Researcher: The target is a catechol 2,3-dioxygenase from Enterobacterales. The site is mostly helical, with neighbouring strand and loop residues, and the binder is an antibody Fv.

Target: MAVTHGVQHIGLAVSNLEESAAFFTDLLGWQEVKRREDYPAIFVKDEALTLTLWKTQTEEPVQFNRKNNVGLHHLALRVETKDGLYEILEVLKAHQVEIEFEPTLIREGPSMHMMCYEPSGIRIEFYYPG

Starting design: VH: QVQLQESGPGLVKPSETLSLTCTVSGFSVKHFDLHWVRQAPGKGLEWLGVIKFTGNTHYNTPFTSRLTISVDTSKNQFSLKLSSVTAADTAVYYCARISKILDDHWGQGTLVTVSS VL: EIVLTQSPDFQSVTPKEKVTITCRASQSVSNVLHWYQQKPDQSPKLLIKHASTLVSGIPSRFSGSGSGTDFTLTINSLEAEDAATYYCQQIKSYPYTFGQGTKLEIK

Structure prediction before any mutation:
Amino acid sequence: MAVTHGVQHIGLAVSNLEESAAFFTDLLGWQEVKRREDYPAIFVKDEALTLTLWKTQTEEPVQFNRKNNVGLHHLALRVETKDGLYEILEVLKAHQVEIEFEPTLIREGPSMHMMCYEPSGIRIEFYYPG
Amino acid sequence: QVQLQESGPGLVKPSETLSLTCTVSGFSVKHFDLHWVRQAPGKGLEWLGVIKFTGNTHYNTPFTSRLTISVDTSKNQFSLKLSSVTAADTAVYYCARISKILDDHWGQGTLVTVSS
Amino acid sequence: EIVLTQSPDFQSVTPKEKVTITCRASQSVSNVLHWYQQKPDQSPKLLIKHASTLVSGIPSRFSGSGSGTDFTLTINSLEAEDAATYYCQQIKSYPYTFGQGTKLEIK
Repeated sequence: MAVTHGVQHIGLAVSNLEESAAFFTDLLGWQEVKRREDYPAIFVKDEALTLTLWKTQTEEPVQFNRKNNVGLHHLALRVETKDGLYEILEVLKAHQVEIEFEPTLIREGPSMHMMCYEPSGIRIEFYYPG
Repeated sequence: QVQLQESGPGLVKPSETLSLTCTVSGFSVKHFDLHWVRQAPGKGLEWLGVIKFTGNTHYNTPFTSRLTISVDTSKNQFSLKLSSVTAADTAVYYCARISKILDDHWGQGTLVTVSS
Repeated sequence: EIVLTQSPDFQSVTPKEKVTITCRASQSVSNVLHWYQQKPDQSPKLLIKHASTLVSGIPSRFSGSGSGTDFTLTINSLEAEDAATYYCQQIKSYPYTFGQGTKLEIK
């Protein structure tokens, strides 16, 4: 039996703080629950997960790069319906979000996923388990 | 090309409901947060409210009891209803797509006069 | 509610001069502050987003600076076409609010 019980929150370093927060609140319907003016930082959540978004402390941050940088490869967010996955695709396209790939089956299915980059370039997956 | 165009009656009687429609082309109303802003003659800009693409609305405090913003996705339109109008509601009304991610787009505005 | 106060309310200016307009917020808006230009009988036109990012197609003589509560719109080498009313707007939190406006006229 594991001694931990899921994820309390995930902290992400972001170069475009307000835009990255708006990706979650304005495009995905998450709620902004807290701000720190001093770092700065913005905390956003859905029903299951809290992300704490922290502004990078330099004007020339090292970009997200899953192949070169030790750290996050991607963040996968659960989507409860197939229709919901395609609705997310359409919202992201309308807002000119960079799509890596559109909804597709994982192997033979029934799971499906898609992949994009949020405004600071962090890789976000939307995952429908089937 | 993105365009927004306000339409509706230019004259409304006091105590009645002001009703405007914004017709949109170049994007789908179902994917964006959509705003109404007004400007009384010789005065500044006043934000009225938003309907978010999720369906949630937020209205400026003085208007919470009188303002309704709604969307008709089949016509690619959204609308404003402001009830119980007075002369103080005479203004140019703008519809707008305001975003933290993309640049703004505004309609050209339509003057609505509230007069007996 | 976040109140935005612009200064000055009105300014008569000479072409080629530098013009500075300020916007002060009653509480921090981080950098979520926009600047608009409005000419007579026209809709507002976005000039600067997020305090300092110049919108595509806007002349480089326009610039913005500031964060938190104090913001500045600068016009370097004013041109006659810049005669307009300028508004700041915060979109950090609902209700969104505008400053009262600053009218620039050409001498």

Modeller: The structures are modelled, so every effect on binding is a prediction, not a measurement. H: and L: mark the binder's heavy and light chains, target residues have no prefix, and numbering is sequential along each chain.

Researcher: The first round is H:F53->L / L:V32->L. In CDR-H2, H:F53 rests against D26, L27 and V91, while L:V32 in CDR-L1 touches E18. What happens?

Modeller: The pair is predicted to bind far better and becomes the template, the design that further mutations build on. H:L53 keeps only L27, and L:L32 still meets E18. Leucine may fit either spot more comfortably, but neither mutation can be credited alone.

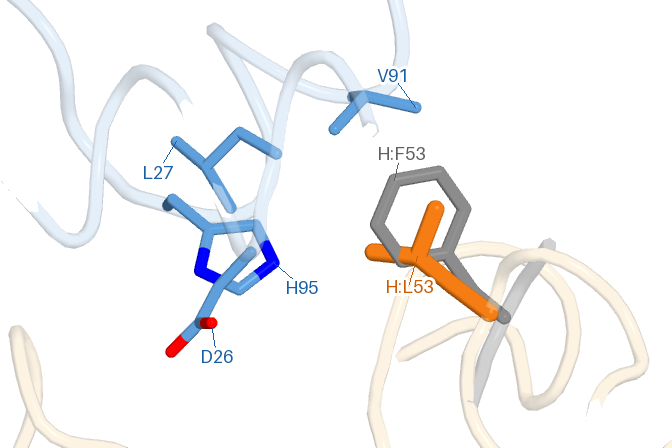
H:F53->L near D26, L27 and V91, with the old side chain gray, the new one orange and target residues blue. Here and below, any dashes link polar atoms that lie close in one sampled model; the description keeps to bonds found in a majority of the models.

Researcher: What about H:H31->F in CDR-H1? The histidine lies against E90, V91 and A94, with a backbone hydrogen bond to H95.

Modeller: It scores about level, so the template stays. Phenylalanine makes the same contacts, suggesting that either ring suits this helix surface.

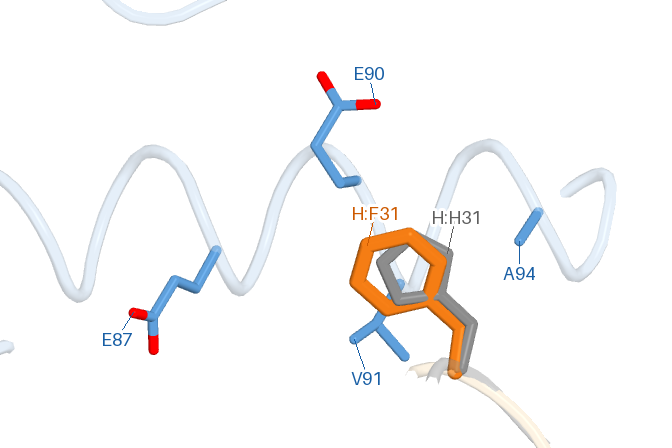
H:H31->F beside E90, V91 and A94.

Researcher: And H:F32->R / H:K52->L? H:F32 in CDR-H1 covers A94 and H95, and H:K52 in CDR-H2 just grazes D26.

Modeller: That comes out far behind in the prediction. H:R32 touches A94 and hydrogen-bonds to its backbone but leaves H95, and H:L52 has no lasting contact. H:H31 gains a hydrogen bond to E90 but loses A94, while H:L53 loses L27. The polar bonds probably cannot repay the lost packing.

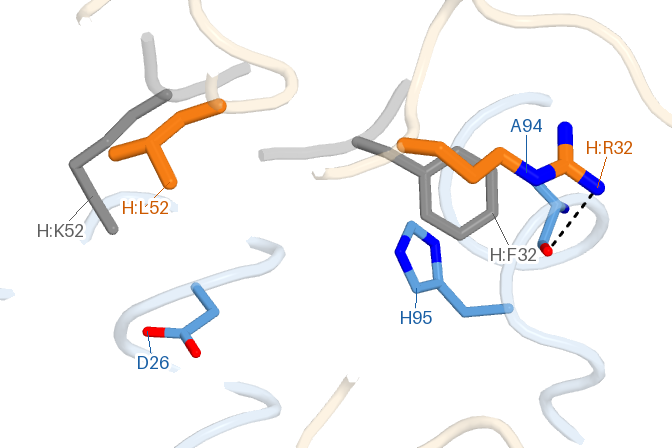
H:F32->R / H:K52->L with D26, A94 and H95.

Researcher: H:D103->A changes a CDR-H3 residue with no consistent target contact. How does it fare?

Modeller: It is predicted to stabilize the complex and joins the template. Alanine makes no consistent contact either, so contacts don't explain the gain. Removing a negative charge may help against this acidic site.

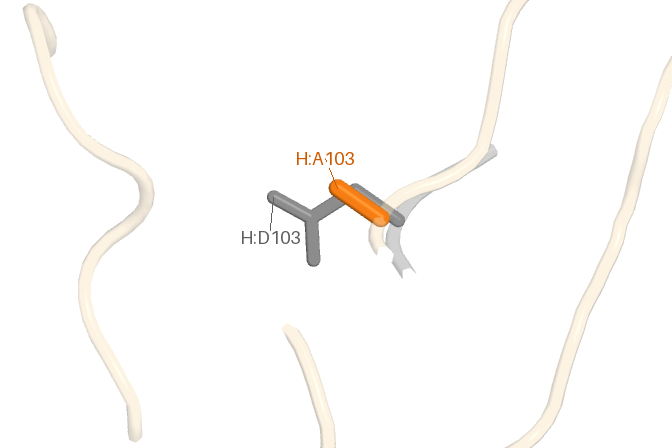
H:D103->A, with no target residue close enough to draw.

Researcher: In CDR-L3, L:K92 leans on R35, although both are positive. What does L:K92->R do?

Modeller: Predicted binding is essentially unchanged, and the template keeps lysine. Arginine adds a salt bridge to E37 but stays against R35, where repulsion may limit the benefit.

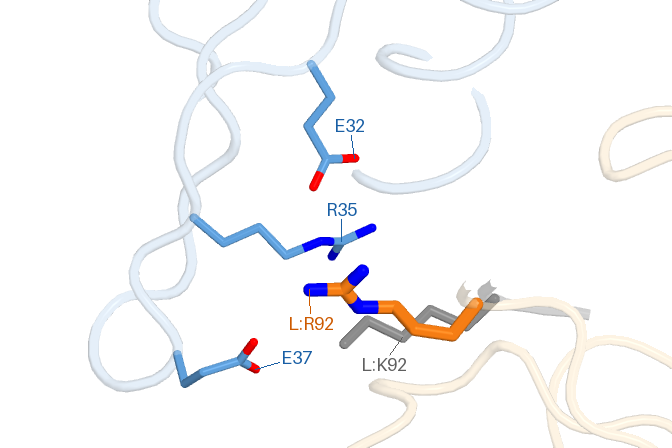
L:K92->R among E32, R35 and E37.

Researcher: Take H:H31->F / H:L53->E / L:S30->G. H:H31 meets E90, V91, A94 and H95, H:L53 touches L27, and L:S30 in CDR-L1 sits against E18 and hydrogen-bonds to it.

Modeller: The variant scores far below the template, with no reliable pose to read contacts from. H:H31->F was neutral alone, so suspicion falls on the others. Glutamate would put a charge by hydrophobic L27 and acidic D26, and glycine removes the serine hydroxyl.

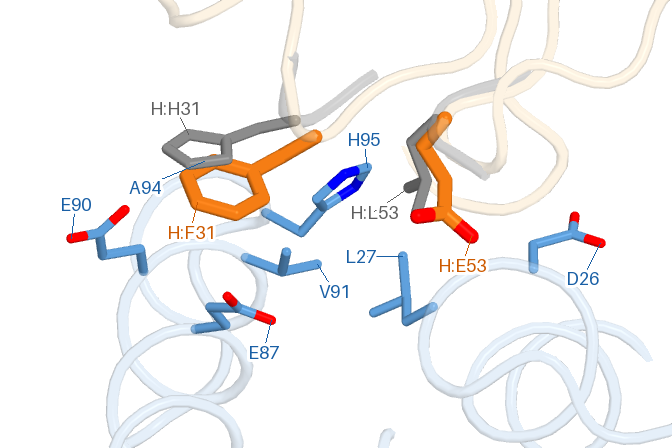
H:H31->F / H:L53->E overlaid on the template's pose, near D26, L27, E90 and V91.

Researcher: How about H:L102->H / L:L32->Y / L:K92->W? H:L102 in CDR-H3 contacts H95 and Q96, L:L32 meets E18, and L:K92 lies along R35.

Modeller: It is predicted to bind far worse, and its placement is uncertain. Two bulky rings may crowd the light chain's side, or histidine may replace leucine's packing poorly. The round cannot separate these.

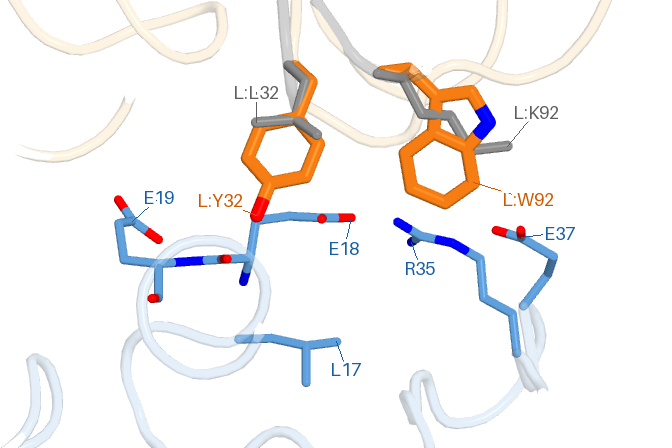
L:L32->Y / L:K92->W overlaid on the template's pose, near E18, R35 and E37.

Researcher: Next is H:I101->L / L:I91->L / L:K92->R. H:I101 in CDR-H3 touches A22 and L27, L:I91 in CDR-L3 has no regular target partner, and L:K92 adjoins R35.

Modeller: This comes out ahead in the prediction, and all three enter the template. H:L101 keeps A22 and L27 and also reaches E19. L:L91 still has no partner, while L:R92 stays by R35 and forms a salt bridge with E32. The extra packing and charge pairing could both help, though arginine alone made no clear difference earlier.

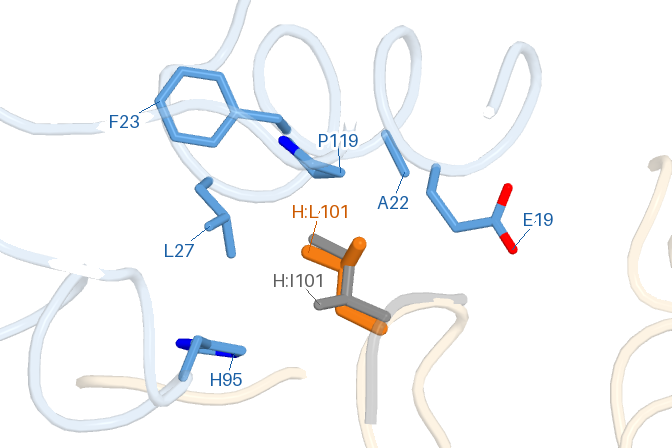
H:I101->L facing E19, A22 and L27.

Researcher: What of H:F32->S / H:L53->K, where phenylalanine covers A94 and H95 and leucine meets L27?

Modeller: The pair is predicted to destabilize the complex greatly. H:S32 loses hold of the target, H:H31 loses A94, and H:K53 trades L27 for a hydrogen bond to the D26 backbone. L:K49 gains a salt bridge to E19, and H:D33 no longer sits close to the like-charged D26, but the lost hydrophobic contact seems to matter more.

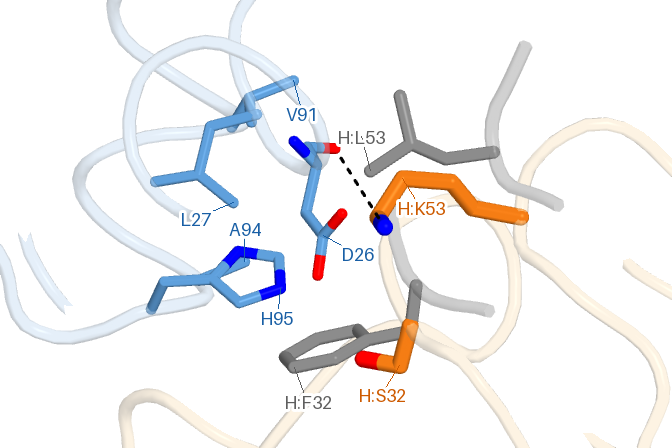
H:F32->S / H:L53->K with D26, L27, A94 and H95.

Researcher: L:R92 now pairs with E32 and rests against R35. What happens with L:R92->D?

Modeller: It falls far behind in the prediction, and no dependable pose emerges. Aspartate might seem a good partner for R35, but it is short and would replace attraction to E32 with repulsion, which probably explains the drop.

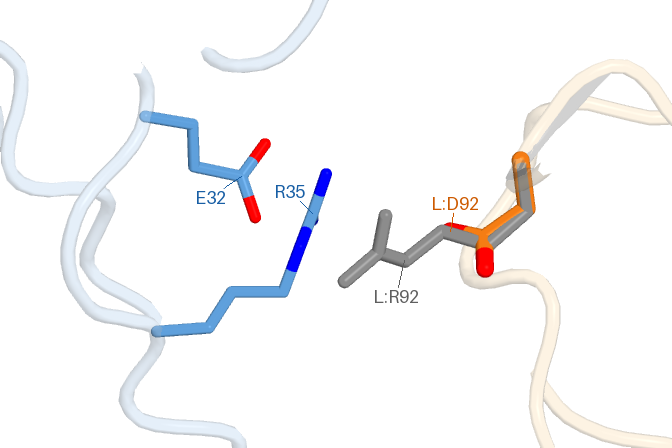
L:R92->D overlaid on the template's pose, beside E32 and R35.

Researcher: And L:R92->W, starting from those same E32 and R35 contacts?

Modeller: Tryptophan scores far below arginine. It still lies against R35, without the like charge, but has no salt bridge to E32. Bulk alone appears to be insufficient here.

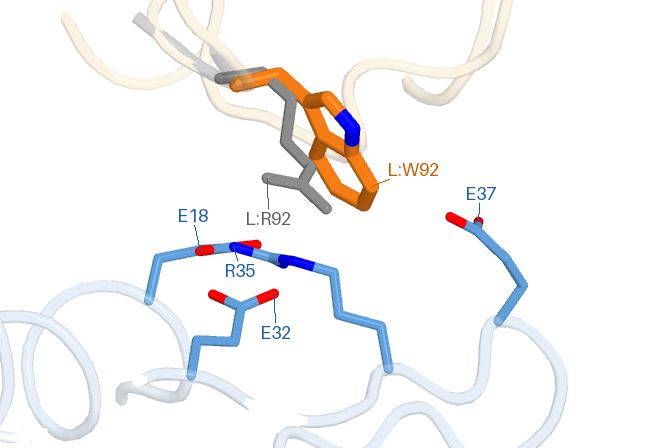
L:R92->W near E32, R35 and E37.

Researcher: Consider H:F32->V / H:L53->V. The old residues contact A94 and H95, and L27, respectively.

Modeller: This variant is predicted to bind much worse. H:V32 keeps only H95, H:V53 merely brushes D26, and H:H31 loses A94. Valine is hydrophobic but probably too short for one or both positions.

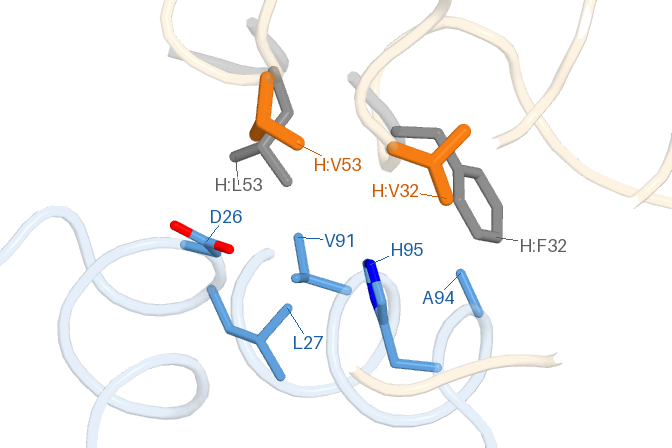
H:F32->V / H:L53->V with D26, L27, A94 and H95.

Researcher: L:L32 sits against E18. What does L:L32->K give?

Modeller: The mutation is predicted to destabilize the complex strongly. Lysine forms a salt bridge with E18 but comes close to positive R35. L:S30 shifts its hydrogen bond from E18 to E37, and L:H50 in CDR-L2 loses its hydrogen bond and packing with E19. Those costs apparently outweigh the gains, which also include a salt bridge from H:K100 to D26 and a backbone hydrogen bond between H:H31 and H95.

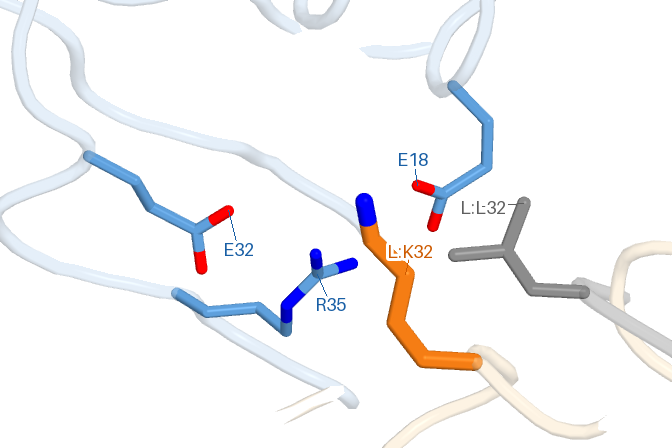
L:L32->K among E18, E32 and R35.

Researcher: Then H:T54->S / L:L32->Y / L:R92->P? H:T54 in CDR-H2 skims G29, L:L32 touches E18, and L:R92 engages E32 and R35.

Modeller: Together they score far below the template. L:Y32 keeps E18, but H:S54 and L:P92 make no persistent contact. The same H:K100 and H:H31 bonds appear, along with a hydrogen bond from L:S28 to E37. Losing arginine is a plausible cause, given its single replacements, and proline may also distort the loop.

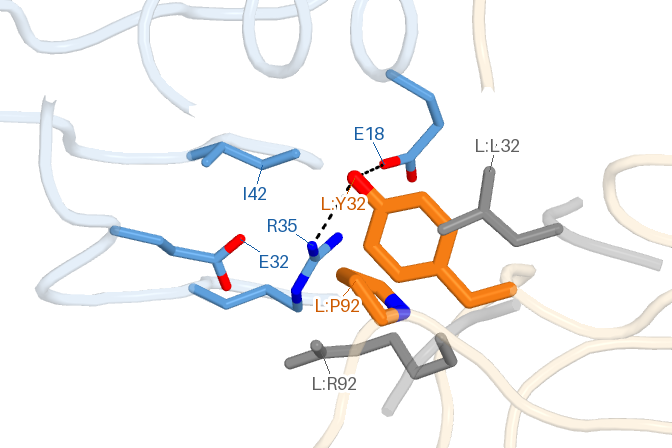
L:L32->Y / L:R92->P near E18, E32 and R35.

Researcher: How does H:L53->K / L:V55->L do? H:L53 contacts L27, while L:V55 in CDR-L2 has no stable target contact.

Modeller: It comes out far behind in the prediction. H:K53 touches L27 and hydrogen-bonds to its backbone, H:H31 gains the backbone bond to H95, and L:L55 stays disengaged. No lost contact explains this, though partly burying a charge against L27 could be costly.

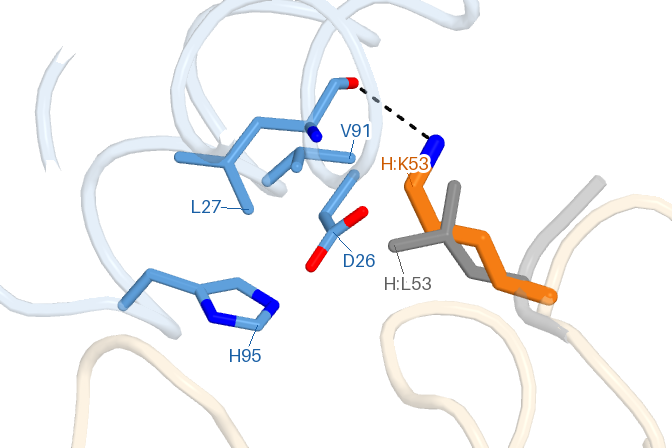
H:L53->K beside D26, L27 and V91.

Researcher: What about H:F32->W / H:K52->D / L:S30->N? H:F32 covers A94 and H95, H:K52 grazes D26, and L:S30 hydrogen-bonds to E18.

Modeller: The combination is predicted to bind far worse, with no trustworthy placement. Tryptophan may be too large, aspartate may repel D26, or asparagine may disturb the bond to E18.

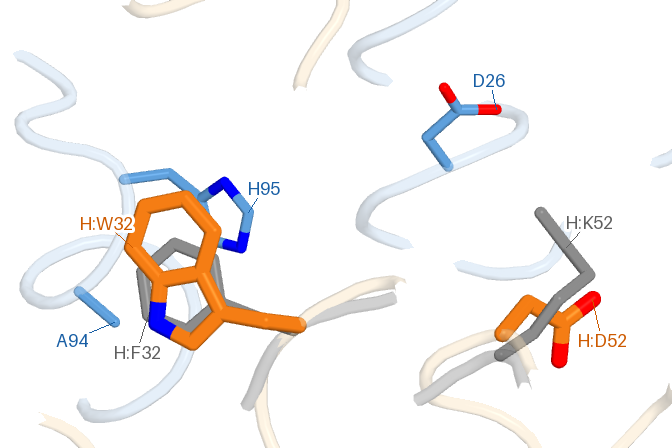
H:F32->W / H:K52->D with D26, A94 and H95.

Researcher: Which design is best overall?

Modeller: The template from round eight, which is predicted to bind far better than the start and has a confidently modelled interface. It carries H:F53->L / H:I101->L / H:D103->A / L:V32->L / L:I91->L / L:K92->R.

Final design: VH: QVQLQESGPGLVKPSETLSLTCTVSGFSVKHFDLHWVRQAPGKGLEWLGVIKLTGNTHYNTPFTSRLTISVDTSKNQFSLKLSSVTAADTAVYYCARISKLLADHWGQGTLVTVSS VL: EIVLTQSPDFQSVTPKEKVTITCRASQSVSNLLHWYQQKPDQSPKLLIKHASTLVSGIPSRFSGSGSGTDFTLTINSLEAEDAATYYCQQLRSYPYTFGQGTKLEIK

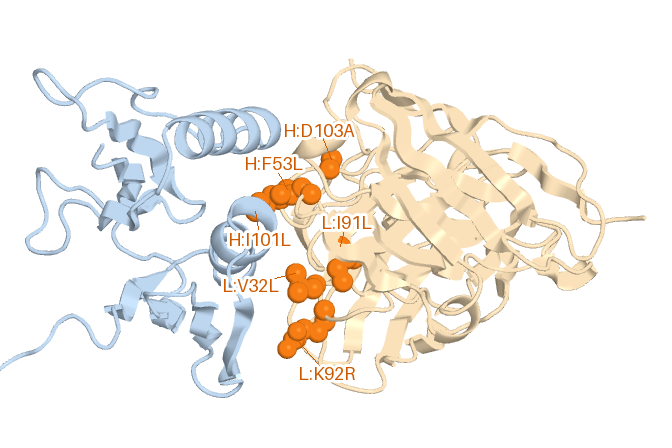
The whole final complex, with the target pale blue, the binder pale orange and side chains that differ from the start as orange spheres.

Researcher: So what does this target want from a binder?

Modeller: The predictions favor well-sized hydrophobic side chains on the heavy chain: H:F32 against A94 and H95, H:L53 against L27, H:L101 across E19, A22 and L27, and H:L102 by H95 and Q96. Histidine or phenylalanine serves at H:31, and alanine is preferred to aspartate at H:103.

On the light chain, they favor leucine at L:32 against E18 and a long, positive side chain at L:92, where arginine can reach E32. The best design also keeps hydrogen bonds from L:S30 to E18 and from L:H50 to E19.

Single mutations argue against lysine at L:32 and aspartate or tryptophan at L:92. Small or charged residues at H:32 and H:53 also look unfavorable, though that evidence comes only from combined mutations. Even on this acidic site, the predictions disfavor giving up close packing to gain a salt bridge or hydrogen bond.